Fitting a helical minibinder to a DUF3224 domain

How does a small helical protein grip a surface made mostly of β-strands, where aromatic and aliphatic side chains lie among charged ones? It has to cover the greasy patches while leaving nearby polar groups with water or a hydrogen-bonding partner. That is the problem posed by our target, a DUF3224 domain-containing protein.

Target sequence: MDTTETITARFEVTGWDPEPLAGLDGDWVGAIVMRKRYTEGLVGESVAHFVSSGTEEGGRGYLAAERVTGALPDGRNGSFTVHHGALQHPDDPSAFGYIVPGTGTGDFAAFRGEARILHDERGPFFVLSLAG

Starting binder, 73 residues: MTLREEYEQEVKEMMLKTFKRWLKEYQEKNGPSEEELKAYRRRVKNMFAAMYLYFLGPDDDSFDQFADEFDDQ

Modelled complex:
Amino acid sequence: MDTTETITARFEVTGWDPEPLAGLDGDWVGAIVMRKRYTEGLVGESVAHFVSSGTEEGGRGYLAAERVTGALPDGRNGSFTVHHGALQHPDDPSAFGYIVPGTGTGDFAAFRGEARILHDERGPFFVLSLAG
Amino acid sequence: MTLREEYEQEVKEMMLKTFKRWLKEYQEKNGPSEEELKAYRRRVKNMFAAMYLYFLGPDDDSFDQFADEFDDQ
Repeated sequence: MDTTETITARFEVTGWDPEPLAGLDGDWVGAIVMRKRYTEGLVGESVAHFVSSGTEEGGRGYLAAERVTGALPDGRNGSFTVHHGALQHPDDPSAFGYIVPGTGTGDFAAFRGEARILHDERGPFFVLSLAG
Repeated sequence: MTLREEYEQEVKEMMLKTFKRWLKEYQEKNGPSEEELKAYRRRVKNMFAAMYLYFLGPDDDSFDQFADEFDDQ
């Protein structure tokens, strides 16, 4: 029986800046470092490294690797890594993400499962669906 | 104005401010030619198009209207 714990974590983006990537060629791809402060559901911070794609002709998407450090309301604390992304799809949802198994520390050592960015009227937030 | 509309406006304002800052920092650090600056502007605009998905979601289709504002800067 797979029992799923769900954590909804809201954050504020506290900064984002361009980052060099070796081997970048042309204007279709870019690298961005983004910092977040988590304020609800998980209290903490993260650094996310995005690779963005798109051209003036169209097509848009990103992939990210993000390291989250923080604490849950129940006192569990630690860190973990998420790989996530999204693609522009007018007819098909394209956001995805997963906790990278084995990257957790402390109380999050066994964390694995889905980690998706969703949106509501307040903007983006993470939903973690932890696999047992 | 709805909460969603307020959020959208906040994102647009933040992105325009950030766009100007990235261009200014690039110019100050690199001393680019007009051609180099034009190429950098295209790259940043494309990066911002992708990041718009992050802030507003993949179902939002309003970036193209917003994108014209980068050309005014």

All the structures here are computed, as is every verdict on whether binding goes up, goes down or stays put; nothing is measured. Each trial makes one substitution in the reference, meaning the best design so far, and is compared with it.

Trial 1. Q: What happens to affinity for the target when F55I is introduced into the binder? A: Predicted affinity falls sharply. Phe55, in the binder's second helix, lies against the target's Val13 and Trp16. Isoleucine reaches the same residues, though the binder's Met51 loses contact with Trp16. These small changes hardly explain so large a drop, but a short, branched side chain may fill the space less well than a flat ring. Phe55 stays.

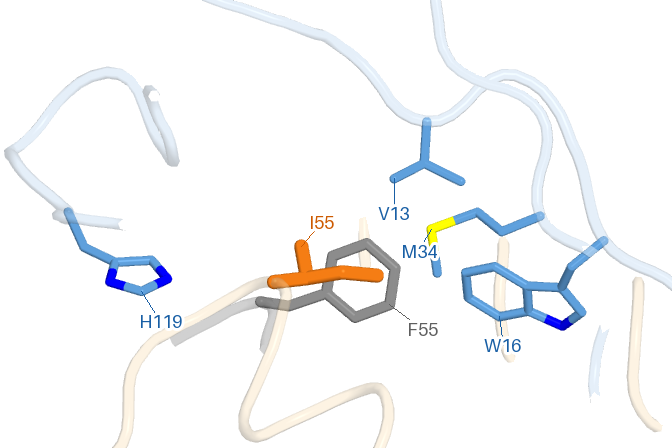
F55I beside Val13, Trp16, Met34 and His119, with the old side chain gray, the new one orange and the target's residues blue. Only one of the repeated predictions is pictured each time, with dashes for its possible hydrogen bonds; the description keeps to bonds found in a majority of the models.

Trial 2. Q: Is W22Y positive, negative or null for affinity? A: Strongly negative, by prediction. Trp22, in the binder's first helix, hydrogen-bonds to the backbone of the target's Trp16 and rests on Trp16, Asp17, Pro18 and Ile32. Tyrosine keeps that bond and adds one to Asp17, but no longer packs against Trp16 or Ile32. The binder's Arg21 also loses its bond to the Trp16 backbone. The indole's broad nonpolar face seems to be worth more than an extra polar contact, and Trp22 is retained.

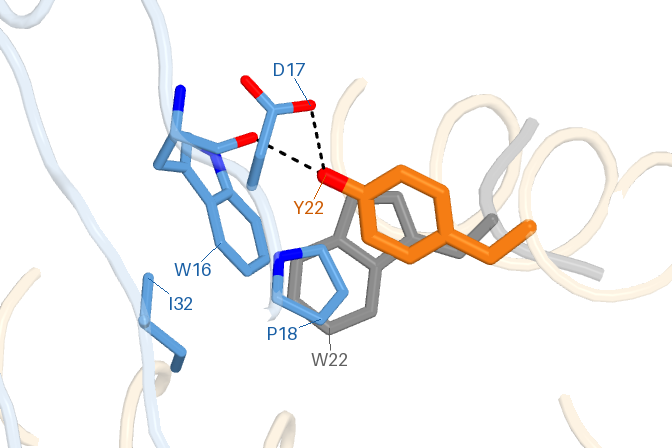
W22Y with the target's Trp16, Asp17, Pro18 and Ile32.

Trial 3. Q: What is the expected binding outcome of W22M? A: Probably much diminished binding. Methionine is hydrophobic and flexible, but of tryptophan's partners on the target it keeps only Pro18, and it cannot donate the hydrogen bond to the Trp16 backbone. Greasiness alone is evidently no replacement for a large ring here. The starting design remains the reference.

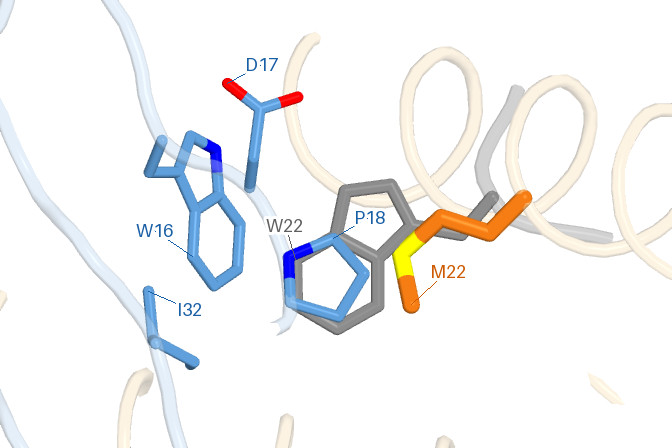
W22M among target residues Trp16, Asp17, Pro18 and Ile32.

Trial 4. Q: Does Y54H make this a weaker binder of the target? A: No, a stronger one is predicted. Tyr54, in the second helix, sits among the target's Phe11, Met34, Phe50, Tyr62 and Ile117, with a hydrogen bond to Lys36 and another from its backbone to His119. Histidine gives up Ile117 but keeps the rest, packs against Lys36 and adds a hydrogen bond to Tyr62. Nearby, the binder's Phe55 reaches Met34, and its Pro58 settles onto Pro93 and Ser94. A compact ring that can both donate and accept hydrogen bonds plausibly suits this partly polar pocket. Y54H is carried forward in the new reference.

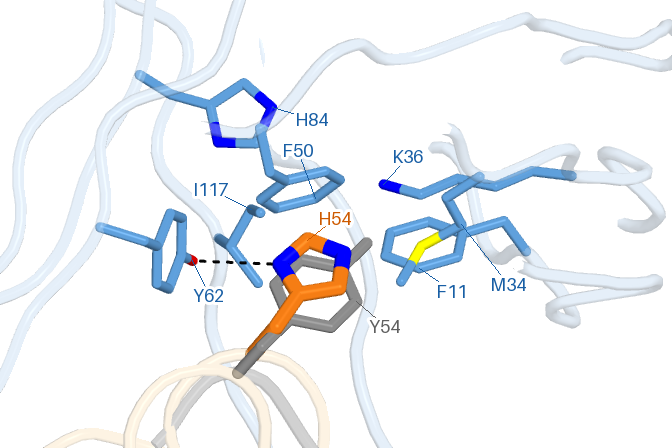
Y54H surrounded by the target's Phe11, Met34, Lys36, Phe50, Tyr62, His84 and Ile117.

Trial 5. Q: Does M47Q leave binding unchanged? A: No, computed binding goes down. Met47, in the second helix, covers the target's Gly30 and Ile32. Glutamine is similar in length but touches only Gly30, and the binder's Asn46 loses its hydrogen bond to the Asp27 backbone. An amide is probably a poorer partner than a thioether for the hydrocarbon of Ile32. Met47 is kept.

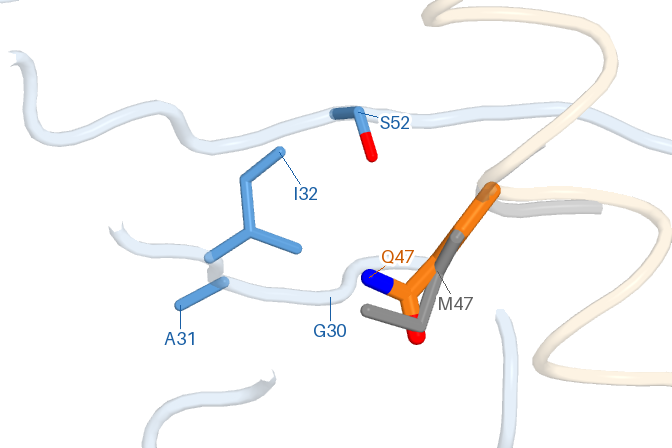
M47Q near the target's Gly30, Ala31, Ile32 and Ser52.

Trial 6. Q: True or false: with L53M, the binder no longer binds the target as well as the reference does. A: False; it is predicted to bind about as well. Leu53, in the second helix, nestles against the target's Arg60, Tyr62, Ala86, Leu87 and Gln88. Methionine meets the same residues, and its backbone gains a hydrogen bond to His119. One medium-sized nonpolar side chain can apparently stand in for the other. With no clear gain, the reference keeps Leu53.

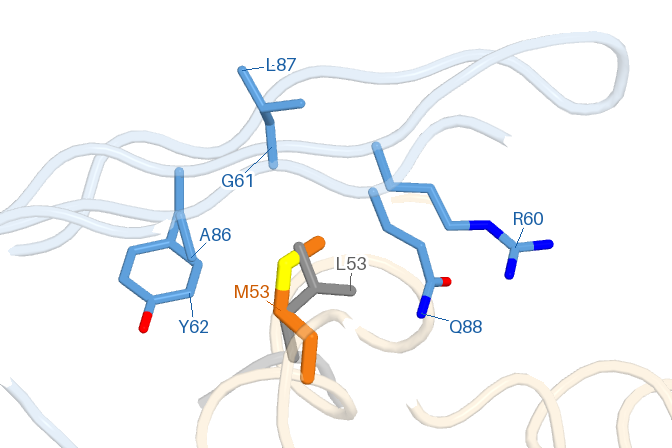
L53M with target residues Arg60, Gly61, Tyr62, Ala86, Leu87 and Gln88.

Trial 7. Q: What happens to affinity when W22Y is introduced now that the binder carries His54? A: Modelled affinity falls steeply again. Tyrosine hydrogen-bonds to the backbone of the target's Trp16 and Asp17, yet once more lacks tryptophan's packing on Trp16 and Ile32. Seeing the same loss in both backgrounds strengthens the inference that this packing matters. Trp22 stays.

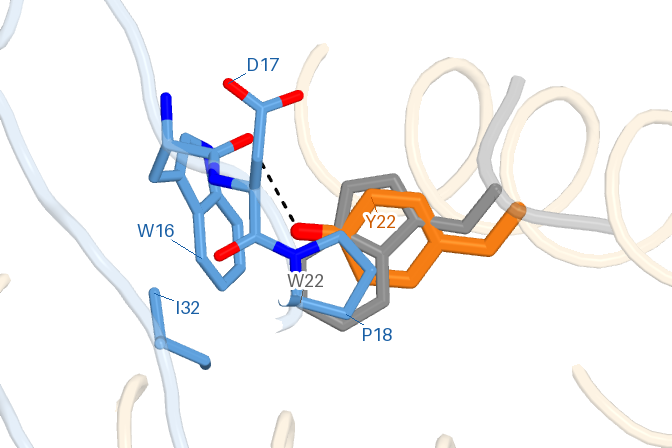
W22Y in the His54 binder, beside the target's Trp16, Asp17, Pro18 and Ile32.

Trial 8. Q: How does T18I rate for affinity: positive, negative or null? A: Negative, most likely, going by the model. Thr18, in the first helix, leans on the target's Trp16, and so does isoleucine. Farther off, the binder's His54 exchanges contact with Met34 for contact with Ile117. The contacts offer no clear cause, but a greasier neighbor for Trp16 is not automatically a better one. The substitution is dropped.

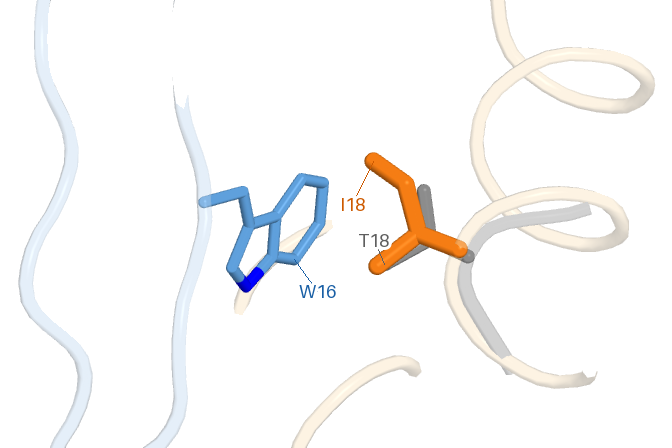
T18I next to the target's Trp16.

Trial 9. Q: What binding outcome should we expect from N46Y? A: Probably diminished binding. Asn46, in the second helix, touches the target's Thr55 and hydrogen-bonds to the backbone of Asp27 and Glu56, both in loops. Tyrosine lies across Gly54, Thr55 and Glu56 but makes neither bond, and the binder's Trp22 loses its bond to the Trp16 backbone. A small amide seems better matched to these exposed backbone groups than a bulky ring. Asn46 remains.

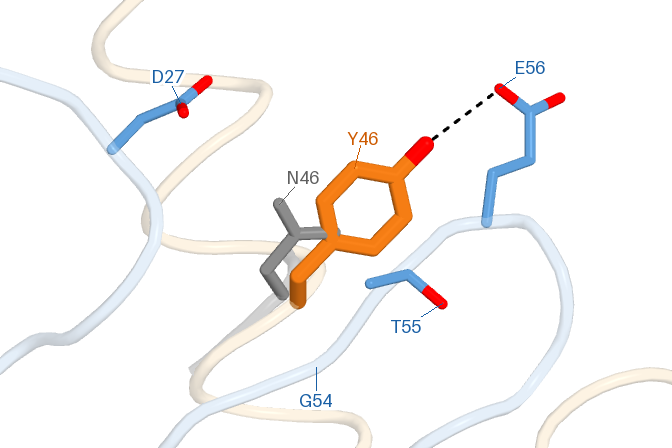
N46Y with the target's Asp27, Gly54, Thr55 and Glu56.

Trial 10. Q: Does Y7L weaken the binder's hold on the target? A: No, predicted binding is essentially unchanged. Tyr7, early in the first helix, rests on the target's Arg122 and Gly123. Leucine covers both and also reaches Glu121. Neither the ring nor its hydroxyl appears essential at this edge of the site, but the exchange brings no clear benefit and the reference keeps Tyr7.

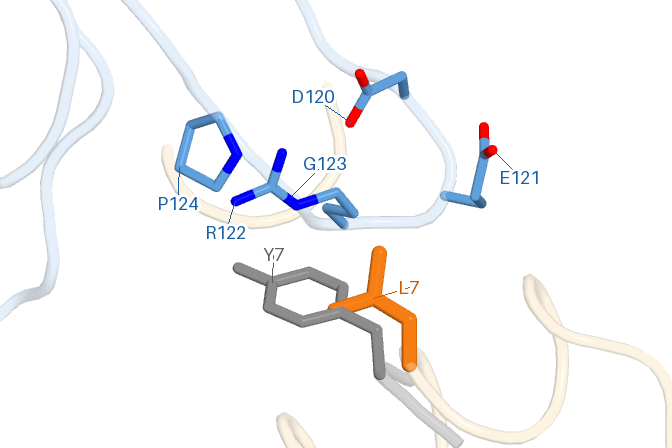
Y7L alongside target residues Asp120, Glu121, Arg122, Gly123 and Pro124.

Trial 11. Q: Does binding stay the same with K45P? A: No, it is predicted to go down a long way. In the reference, the binder's Lys45 packs against the target's Glu56 and forms a salt bridge with it. Proline loses both interactions and only grazes the target's Arg60. It also lacks the backbone NH that the middle of a helix needs, so it may distort the second helix. Consistent with that, the binder's Met51 loses Phe50 and its Leu53 loses Leu87. This trial cannot separate lost charge from disturbed shape. Lys45 is kept.

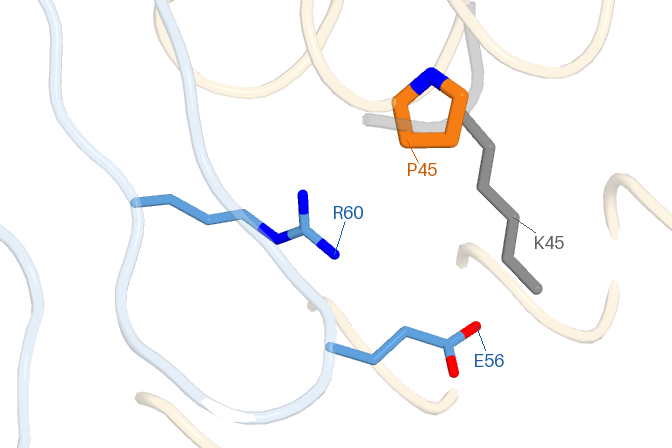
K45P near the target's Glu56 and Arg60.

Trial 12. Q: True or false: P58K leaves the binder less able than the reference to bind the target. A: True, and the predicted loss is large. Pro58, in the loop after the second helix, sits on the target's Pro93 and Ser94 while its backbone hydrogen-bonds to Gln88. Lysine merely brushes Gln88. The binder's Asp60 loses its own backbone bond to Gln88 too, and Leu53 parts from the target's Arg60 and Leu87. Proline's rigidity probably holds this loop in a shape that fits the target, so a residue that is hazardous within a helix can be useful just beyond it. Pro58 stays.

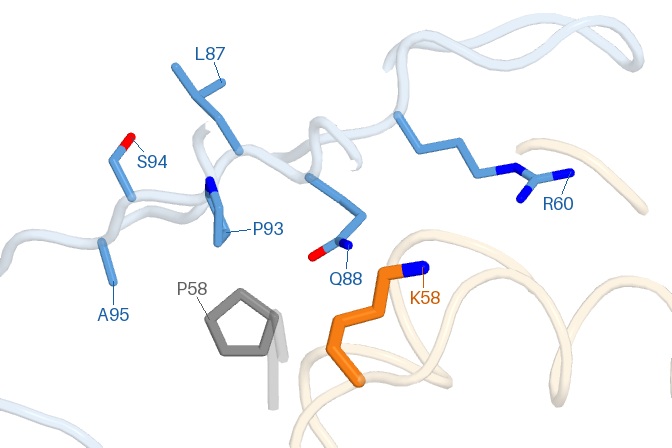
P58K with target residues Arg60, Leu87, Gln88, Pro93, Ser94 and Ala95.

Trial 13. Q: What happens to affinity when A50G enters the binder? A: Computed affinity holds about steady. Ala50, in the second helix, makes only glancing contact with the target's Ser52, Ser53, Arg60, Gly61 and Tyr62, as does glycine. The binder's Asn46 and Met47 gain backbone hydrogen bonds to Gly54 and Ser52, respectively. These might offset glycine's poorer helix propensity, or the methyl group may simply contribute little. The reference retains Ala50.

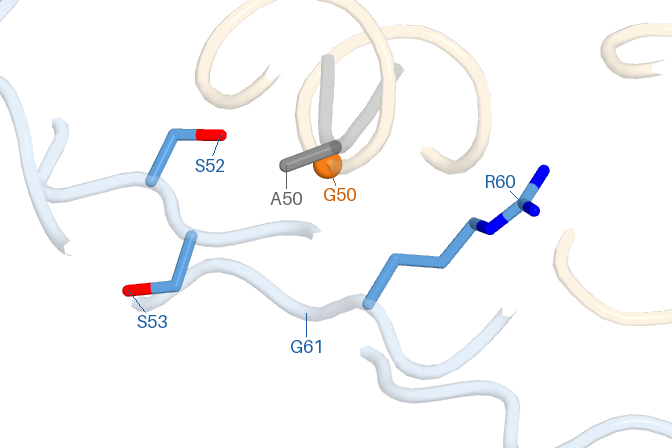
A50G facing the target's Ser52, Ser53, Arg60 and Gly61.

Trial 14. Q: Would you call R4N positive, negative or null for affinity? A: Null, most likely, according to the prediction. Arg4, near the start of the first helix, touches the target's Glu121 without forming a salt bridge, and asparagine makes the same contact. Opposite charges can be neighbors yet add little, perhaps because water screens them at the rim of an interface. Arg4 is left in place.

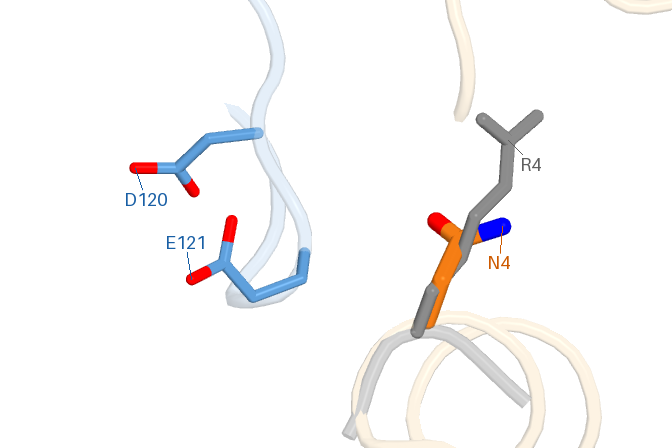
R4N beside the target's Asp120 and Glu121.

Trial 15. Q: What is L53I expected to do to binding? A: Probably improve it. Isoleucine keeps leucine's contacts with the target's Arg60, Tyr62, Leu87 and Gln88 and gives up Ala86. No new partner accounts for the gain. Since methionine only matches leucine, branching close to the backbone may give a snugger fit, though that is conjecture. L53I joins Y54H in the new reference.

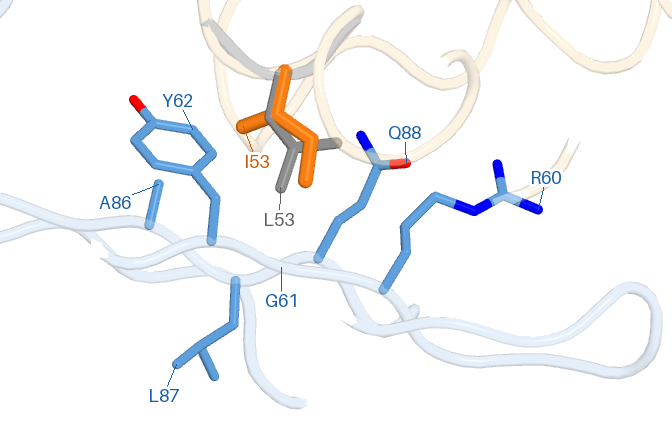
L53I among the target's Arg60, Gly61, Tyr62, Ala86, Leu87 and Gln88.

Trial 16. Q: Does I53R make this a weaker binder of the target? A: Yes, far weaker in the model. Arginine hydrogen-bonds to the backbone of the target's Leu87 and Pro93 and touches Ala86 and Gln88, but abandons isoleucine's packing on Arg60, Tyr62 and Leu87. The binder's Pro58 also loses its hold on Gln88 and Ser94. New hydrogen bonds apparently cannot repay the lost nonpolar fit, and a positive charge near the target's Arg60 may add to the cost. Ile53 stays.

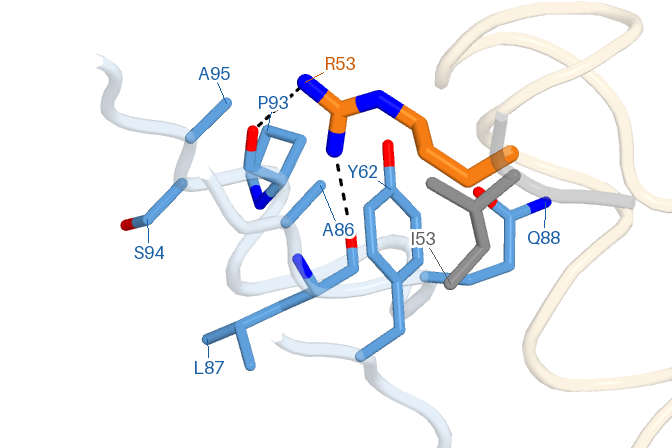
I53R with target residues Tyr62, Ala86, Leu87, Gln88, Pro93, Ser94 and Ala95.

The best design overall carries Y54H and L53I. It is predicted to bind better than the starting design, and its interface is modelled with confidence.

Final binder: MTLREEYEQEVKEMMLKTFKRWLKEYQEKNGPSEEELKAYRRRVKNMFAAMYIHFLGPDDDSFDQFADEFDDQ

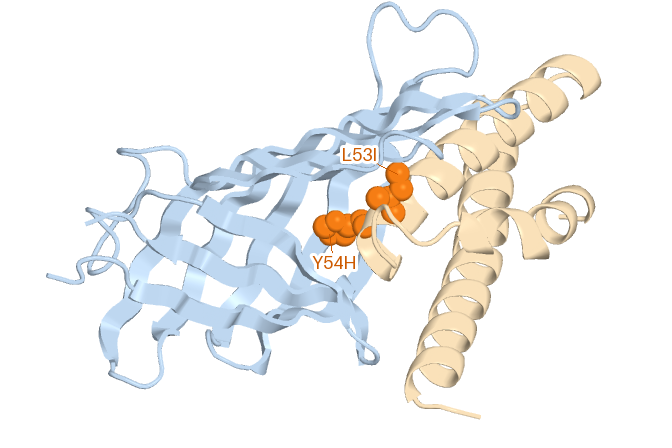
The whole final complex, with the target pale blue, the binder pale orange and the side chains that differ from the start as orange spheres.

What, then, does this target want from a binder? The predictions favor a well-fitted nonpolar surface around the target's Val13, Trp16, Ile32 and Met34, supplied by tryptophan at binder position 22, methionine at 47 and phenylalanine at 55, with threonine preferred to isoleucine at 18. They favor a medium-sized hydrophobic residue at 53, isoleucine being the best tried, and histidine at 54, where it can pack while hydrogen-bonding to the target's Lys36 and Tyr62. Around this core, they favor a small amide at 46 for the backbone of the target's loops, lysine over proline at 45, and proline in the loop at 58. Positions 4, 7 and 50 tolerate the substitutions tried. The changes to avoid, by these predictions, are shrinking the rings at 22 and 55, placing a polar side chain at 47 or a charged one at 53, putting proline inside the second helix, and removing it from the loop that follows.